The target is a DUF3509 domain-containing protein from Pseudomonas.

Target sequence: MNTYLAQLAVEVAERYVIQTERHAEGLSISCRDLKGNLVASRILTAKQLRNASLVSLVMADLKSVLLAPQPLPPITPLPESLHPSAS

Starting nanobody, numbered sequentially along the chain: QVQLVESGGGSVQAGGSLRLSCAASGYTSSIYSVAWFRQAPGKGDERVAVIYTKSGTTNYADSVKGRFTISQDNAKNTVYLQMNSLKPEDTALYYCASTDTENPGSGKQNWGQGTQVTVSS

In silico complex, binder last:
């Protein structure tokens, strides 16, 4: 896990910073743009971390999203000001 | 926090049907999209269907268009994947994931534990 995330952090370093936090209940992964804005977040529980297939899927999907040509926009906790019009 | 639980997986003959369920609990008002992903050895990872739960808009991978249907029941906080005309290549672990943004790739994601679908010829 640490080696995969360290390598991904290097691959995306021109656009993003990846931070991880490990705790007894699981792992939190935060991805920020170079201005410090959160753009993506993943949470895996301790049980999910023992599921190798799920971990592989989550990491591959995150890598694909972070390497996509279009940069991820900043996110907010609320739906209204930085997202397409939705109710 | 959102928790997701998949169910409905199993074994079926080619040409058969299965319906997967993704039941959500916890802070479900934060859910803006739910997607189904699948993973099979040697085939990589694939997002097969997405529903944007606020608008009801859906999107499908070309490999499953016309065979799979994603839908929601808001009263039960559950998203379904109806899989018809199943083929052996649909054999995979299926996972649902939720996001708290209109963009399924960004924002906070939560994942289920997975449910196995096996299609025999």
């Amino acid at each position: 896990m640490n080696t995969y995330l360290a390598q991904l952090a290097v691959e995306v370093a021109e656009r993003y910073v990846i931070q991880t936090e490990r705790h007894a209940e699981g792992l939190s992964i935060s991805c920020r743009d170079l201005k410090g804005n959160l753009v993506a977040s993943r949470i895996l529980t301790a049980k999910q971390l023992r599921n190798a297939s799920l971990v592989s899927l989550v990491m591959a999907d995150l890598k694909s999203v972070l390497l996509a040509p279009q940069p991820l926009p900043p996110i907010t906790p609320l739906p209204e000001s930085l997202h397409p019009s939705a109710s | 926090q959102v928790q997701l639980v998949e169910s409905g997986g199993g074994s079926v003959q080619a040409g058969g049907s299965l319906r997967l369920s993704c039941a959500a609990s916890g802070y479900t008002s934060s859910i803006y999209s739910v997607a189904w992903f699948r993973q099979a050895p040697g085939k990589g990872d694939e997002r097969v269907a997405v529903i944007y739960t606020k608008s009801g808009t859906t999107n499908y991978a070309d490999s499953v268009k016309g065979r799979f249907t994603i839908s929601q029941d808001n009263a039960k906080n559950t998203v379904y994947l109806q899989m018809n005309s199943l083929k052996p290549e649909d054999t995979a672990l299926y996972y649902c994931a939720s996001t708290d943004t209109e963009n399924p790739g960004s924002g906070k994601q939560n994942w289920g534990q997975g449910t196995q679908v096996t299609v025999s010829s």

All structures and binding outcomes here are computed predictions, not measurements.

The first variant puts p.Gly105Tyr and p.Gly107Tyr into the nanobody's CDR3, and computed binding goes down sharply. In the starting design, which serves as the template, both glycines hydrogen-bond through their backbone to target Arg42, and Gly107 also pairs with the main chain of target Val39 and Ser41. The variant cannot be placed reliably on the target. Aromatic rings may crowd this close approach to the strand, or the loop may need glycine's backbone freedom.

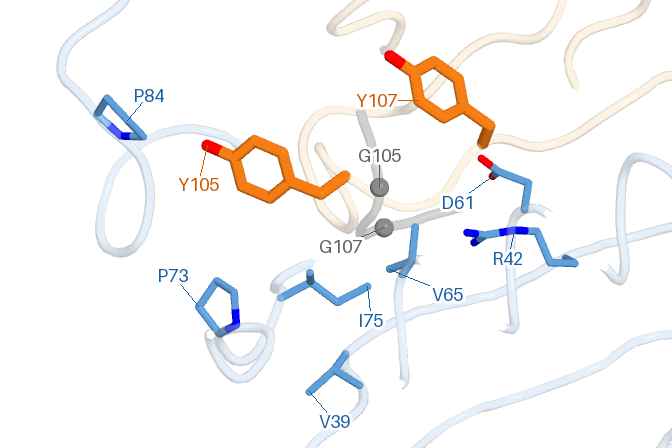
Edits p.Gly107Tyr and p.Gly105Tyr overlaid on the template's pose near target Val39, Arg42 and Asp61, with old side chains gray, new ones orange and target residues blue. In every panel, a dashed line is a polar contact in that particular model; a bond that most other predictions lack is treated as absent in the text.

With p.Lys108Leu and p.Gln109His, also in CDR3, the nanobody is expected to be a weaker binder. The template's Lys108 rests against target Ser41 and Ile43, while Gln109 pairs with the Ser41 backbone and hydrogen-bonds to target Arg42. The variant's binding geometry is uncertain. Histidine may not reproduce glutamine's bond, but the leucine could equally be responsible.

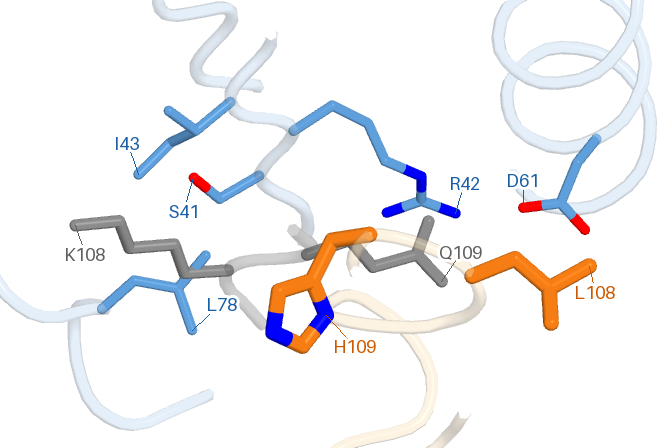
Edits p.Gln109His and p.Lys108Leu beside target Ser41, Arg42 and Ile43.

The combination of p.Gly105Ala, p.Ser106Lys and p.Gly107Ser is predicted to be strongly deleterious. It rewrites the CDR3 segment that bonds to the target's Val39 to Arg42 strand and, through Ser106, touches target Leu72. No dependable complex emerges. Even small side chains may be unwelcome at the glycine positions, although the lysine clouds that inference.

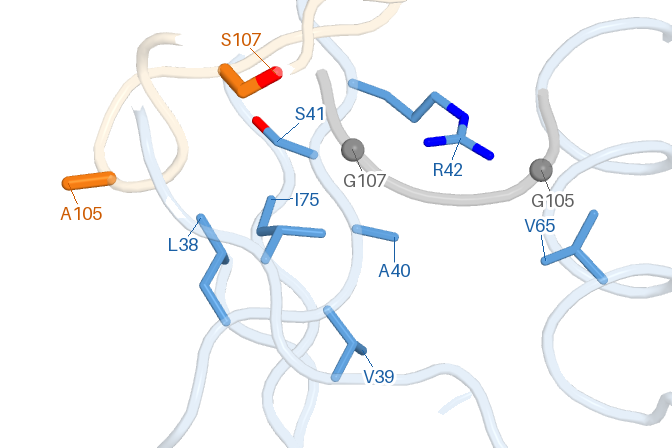
Edits p.Gly107Ser and p.Gly105Ala overlaid on the template's pose near target Val39, Ser41 and Arg42.

Introducing p.Gly105Ser and p.Gly107Asp sends computed binding far down. Aspartate could in principle form a salt bridge with target Arg42, yet the variant finds no convincing position. The template engages that arginine through the glycines' main chain, and a complementary charge apparently cannot compensate for changing them.

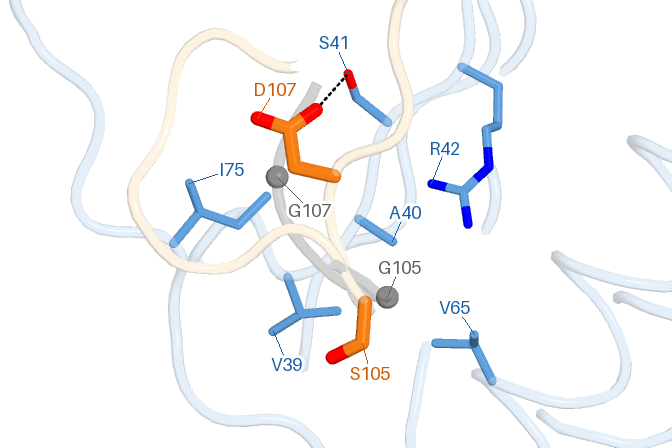
Edits p.Gly107Asp and p.Gly105Ser near target Val39, Ser41 and Arg42.

A variant with p.Gly105Leu and p.Gly107Ala is expected to be a much weaker binder. Its placement is too uncertain to show what becomes of the backbone bonds to the target strand. Aromatic, polar and aliphatic replacements all fare poorly, which suggests that the loop depends on glycine itself at one or both positions.

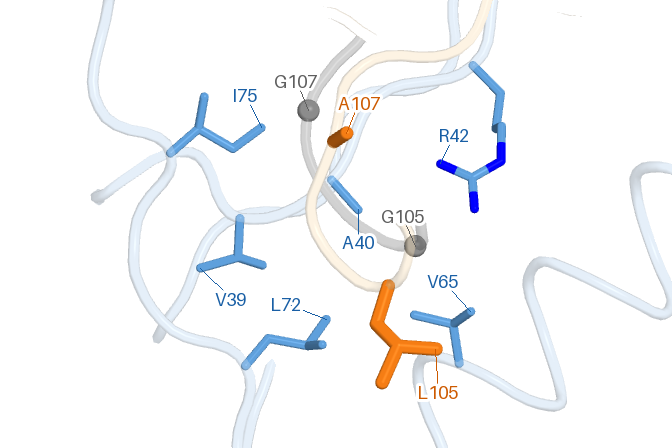
Edits p.Gly107Ala and p.Gly105Leu near target Val39, Arg42 and Val65.

Computed binding drops steeply with the CDR3 edits p.Thr101Ile, p.Ser106Gly and p.Gln109Pro. In the template, Thr101 and Ser106 lie against Ile75 and Leu72 of a target loop, and Gln109 pairs with target Ser41. Proline has no backbone NH to donate and could disrupt that pairing, but three edits and an unresolved binding mode leave the cause open.

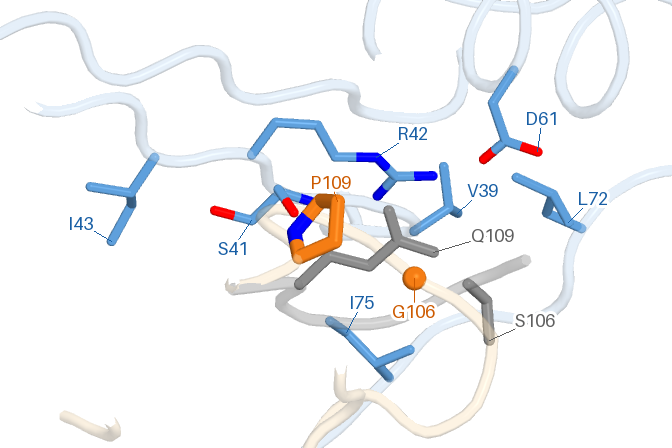
Edits p.Gln109Pro and p.Ser106Gly overlaid on the template's pose near target Ser41, Arg42 and Leu72.

Pairing p.Tyr32Phe in CDR1 with p.Gly105Val is predicted to be deleterious. Binder Tyr32 has no persistent contact with the target, whereas Gly105 bonds to target Arg42. The variant lacks a trustworthy pose. The branched valine is the likelier cause, since it would restrict the loop's backbone, though it is not tested alone.

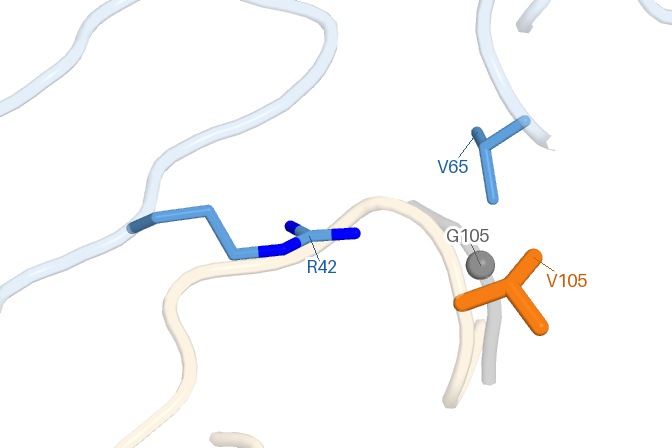
Edit p.Gly105Val near target Arg42 and Val65.

With p.Lys108Leu and p.Gln109Trp, computed binding goes down heavily. The template's contacts with target Ser41, Arg42 and Ile43 give way to an ill-defined complex. The loss exceeds that of the variant combining the same leucine with histidine, so tryptophan seems the poorer fit at binder position 109, perhaps because its rigid bulk obstructs the strand pairing.

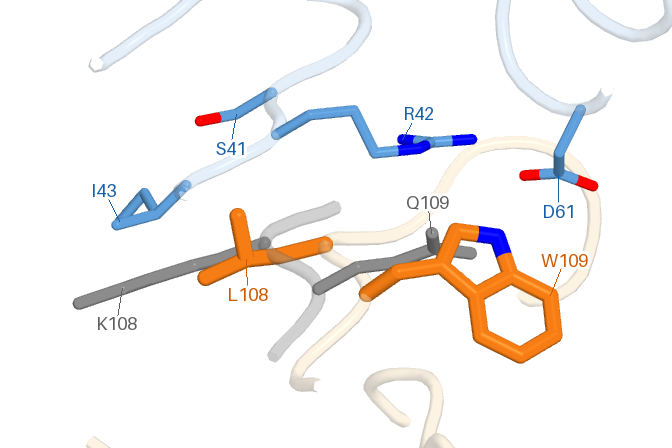
Edits p.Gln109Trp and p.Lys108Leu beside target Ser41, Arg42 and Ile43.

The edits p.Thr57Ser in CDR2 and p.Lys108Tyr are predicted to be beneficial. Binder position 57 makes no lasting contact before or after. The pose shifts: where Lys108 lay against target Ser41 and Ile43, Tyr108 rests on helical Asp61 and bonds through its backbone to target Arg42 and Asp61. Framework Gln39 and Tyr95 gain hydrogen bonds to target Ser53, and binder Asn103 reaches target Ile75. In exchange, binder Gly105 loses its bond to Arg42, Gly107 its pairing with Val39, and Phe37 its contact with Asp61. The tyrosine plausibly drives this reseating, though it is not isolated. Both edits enter the template.

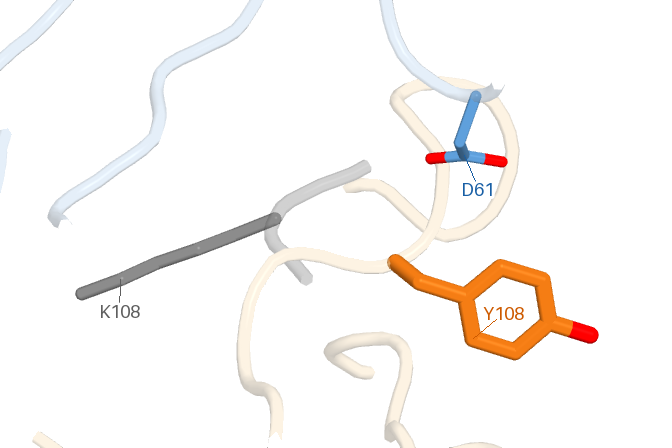
Edit p.Lys108Tyr beside target Asp61, with the previous binder overlaid on the new pose.

Adding p.Tyr27Arg in CDR1 and p.Gly107Tyr gives what is expected to be a far weaker binder. In the updated template, Tyr27 has no regular target contact and Gly107 only grazes target Arg42, Asp61 and Val65. Even so, the variant has no credible docking position. A glycine with little direct contact may still be needed to shape the loop.

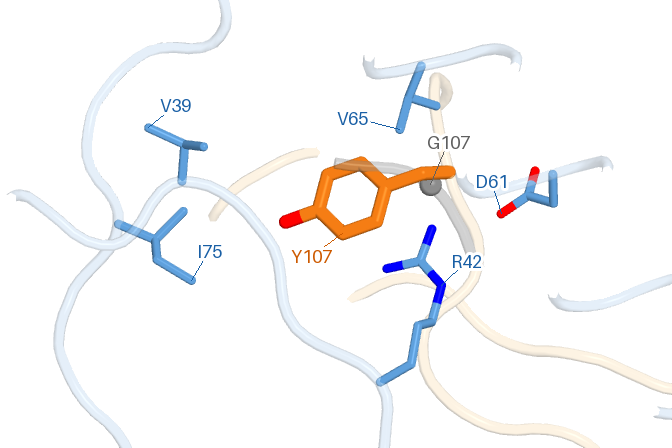
Edit p.Gly107Tyr overlaid on the template's pose near target Arg42, Asp61 and Val65.

Computed binding goes up with p.Asn103Leu and p.Ser106Arg in CDR3. The template's Ser106 touches target Ala40, hydrogen-bonds to the Val39 backbone and uses its own backbone to bond to Arg42. Arg106 gives up Ala40 but keeps those bonds, and also lies against target Pro73 and bonds to its backbone. Its long side chain seems suited to bridging the target's strand and loop. Leu103 lacks asparagine's contact with target Ile75, binder Tyr108 no longer rests on Asp61, and binder Gln109 loses a bond to Ser41. The arginine is thus the more plausible contributor, and both edits are carried forward.

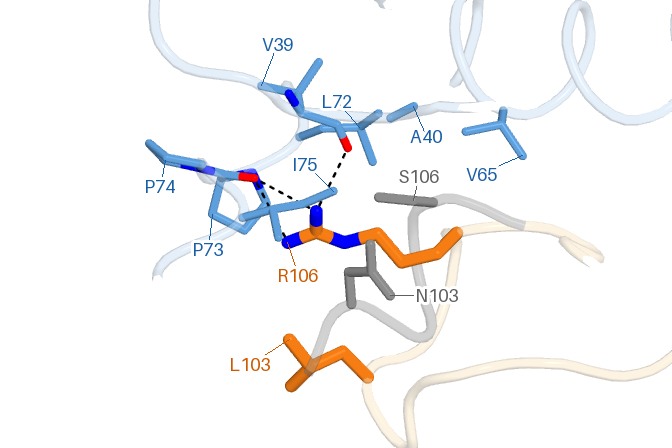
Edits p.Ser106Arg and p.Asn103Leu near target Val39, Pro73 and Ile75.

Together, p.Tyr27Phe and p.Tyr108Arg are predicted to be highly deleterious. The pose moves, with Arg108 touching target Ser41 and Leu78 and lacking the tyrosine's backbone bonds to Arg42 and Asp61. Binder Phe27 meets target Glu80, and some contacts of the starting design return, but the framework bonds to target Ser53 gained with Tyr108 disappear, as does binder Arg106's bond to target Val39. This fits a role for tyrosine in holding the more favorable pose.

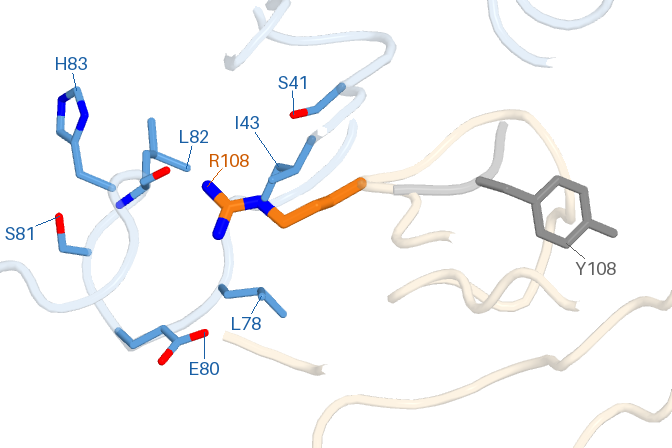
Edit p.Tyr108Arg near target Ser41, Ile43 and Leu78, with the previous binder overlaid on the new pose.

The nanobody carrying p.Gly105Ser and p.Tyr108Asn is expected to be a much weaker binder. Asn108 retains the backbone bonds to target Arg42 and Asp61. Ser105 brushes target Leu72, where glycine brushed both Leu72 and Val65, and binder Tyr95 loses its bond to target Ser53. These modest changes do not explain so large a loss.

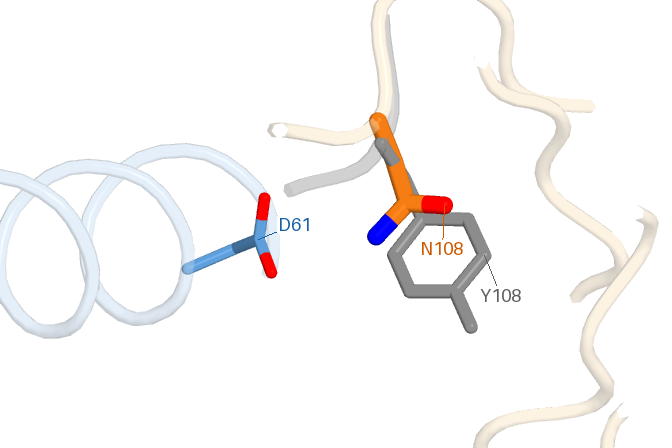
Edit p.Tyr108Asn beside target Asp61.

For p.Thr53Ile in CDR2 with p.Thr99Ser and p.Gln109Arg in CDR3, computed binding goes up. Binder positions 53 and 99 stay out of steady contact. Gln109 only skims target Ser41 and Arg42 in the template, whereas Arg109 hydrogen-bonds to Ser41, pairs with the Ile43 backbone and lies against that isoleucine. Binder Gln1 also gains contact with Ile43, Leu103 with target Ile75, and Arg106 with target Leu72. Arginine's flexible stem and polar tip appear to suit this strand, although the other edits may contribute. All three join the template.

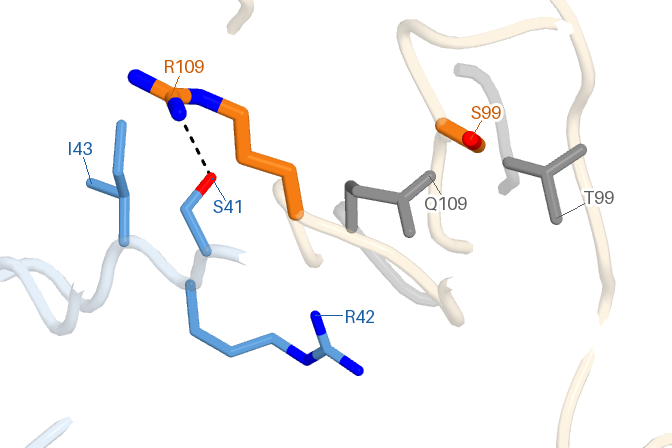
Edits p.Gln109Arg and p.Thr99Ser with target Ser41, Arg42 and Ile43.

Applying p.Leu103Asn, p.Arg106Leu and p.Arg109Gln is predicted to be severely deleterious. Asn103 loses target Ile75, and Gln109 makes only glancing contact with target Ser41 and Ile43. Leu106 keeps the backbone bond to Arg42 and touches Ile75, but its side chain cannot hydrogen-bond to target Val39 or Pro73. Framework Gln39 and Gly112 also lose their bonds to target Ser53 and Gln48. The arginines probably help anchor the whole interface, though their separate shares are unknown.

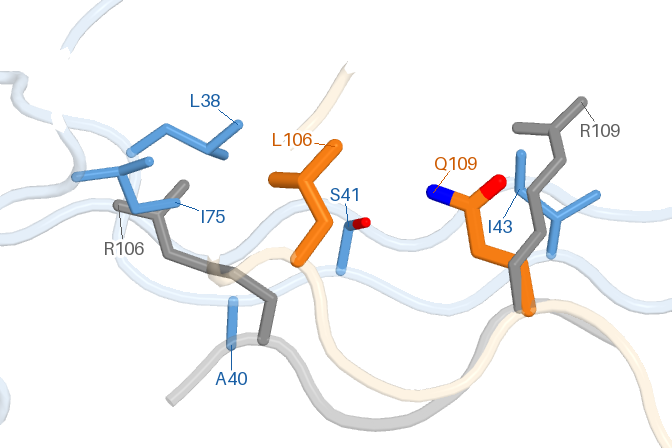
Edits p.Arg106Leu and p.Arg109Gln near target Ser41, Ile43 and Ile75, with the previous binder overlaid on the new pose.

Computed binding falls a long way with p.Arg106Asn and p.Asn110Leu. Asn106 sits against target Ile75 and Leu78, without the arginine's bonds to Val39, Pro73 and Arg42. Leu110 loses the faint contact that asparagine has with target Ile43. Binder Arg109 no longer pairs with Ile43, Gln1 leaves it too, and binder Gln39 releases the target's Ser53 backbone. Asparagine is polar but presumably too short to bridge strand and loop.

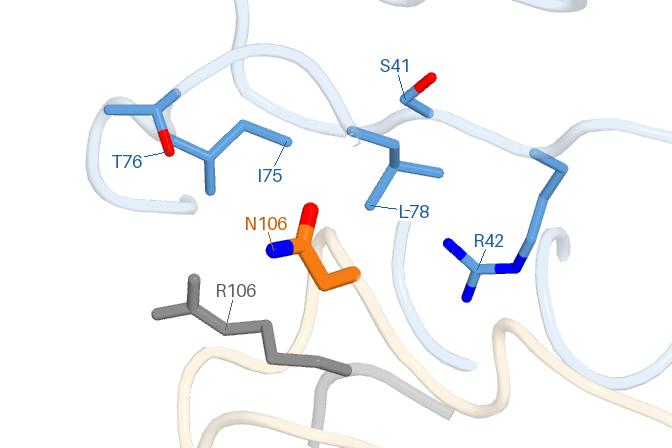
Edit p.Arg106Asn near target Arg42, Ile75 and Leu78, with the previous binder overlaid on the new pose.

A variant combining p.Gly105Ile and p.Tyr108Gly is expected to be a far weaker binder. The template's Gly105 lightly touches target Val65 and Leu72, and Tyr108 bonds through its backbone to target Arg42 and Asp61. The variant cannot be positioned with confidence. Adding a branched side chain at 105 and removing the ring at 108 could each unsettle the loop.

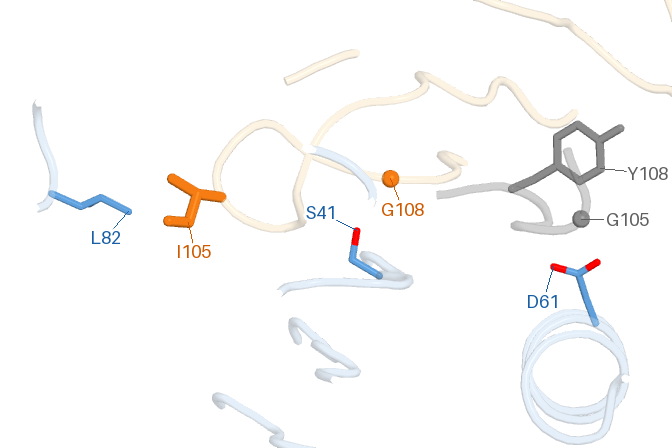
Edits p.Tyr108Gly and p.Gly105Ile overlaid on the template's pose near target Ser41 and Asp61.

The best design overall is the template carrying p.Thr53Ile, p.Thr57Ser, p.Thr99Ser, p.Asn103Leu, p.Ser106Arg, p.Lys108Tyr and p.Gln109Arg. It is expected to be a much stronger binder than the starting nanobody, with a moderately confident interface.

Final sequence: QVQLVESGGGSVQAGGSLRLSCAASGYTSSIYSVAWFRQAPGKGDERVAVIYIKSGSTNYADSVKGRFTISQDNAKNTVYLQMNSLKPEDTALYYCASSDTELPGRGYRNWGQGTQVTVSS

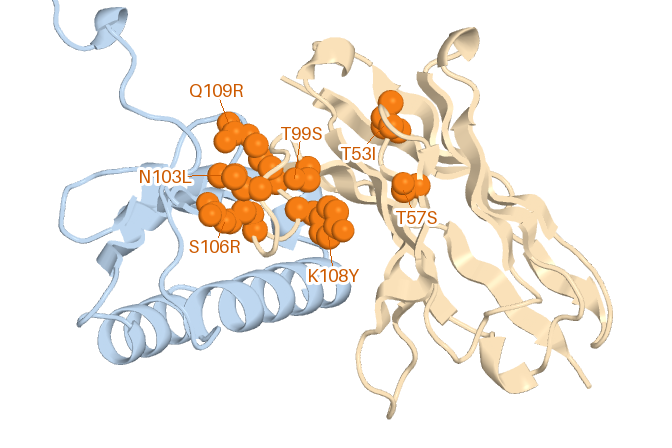
The final complex, with the target pale blue, the binder pale orange and side chains that differ from the start as orange spheres.

The predictions favor a CDR3 that follows the target's Val39 to Ile43 strand. They prefer a long hydrogen-bond donor, arginine, at binder position 106 to link target Val39 with Pro73, and another at 109 to engage Ser41 and Ile43. At 108 they prefer tyrosine, with its backbone bonded to target Arg42 and Asp61. The framework supplies the other part of the interface: binder Phe37, Asp45, Tyr95 and Trp111 cover a helical patch around target Leu54, Leu57 and Val58, while binder Gln39 bonds to Ser53 and the backbone of Trp111 and Gly112 to Gln48. These framework residues are not varied, and the value of the edits at binder positions 53, 57, 99 and 103 is unproven.

The predictions also favor keeping binder Gly105 and Gly107, since every variant replacing either loses computed binding. They argue against leucine or asparagine at 106, rings at 109, and giving up Tyr108. Each of these preferences comes from combined edits, so it is an inference about the single position.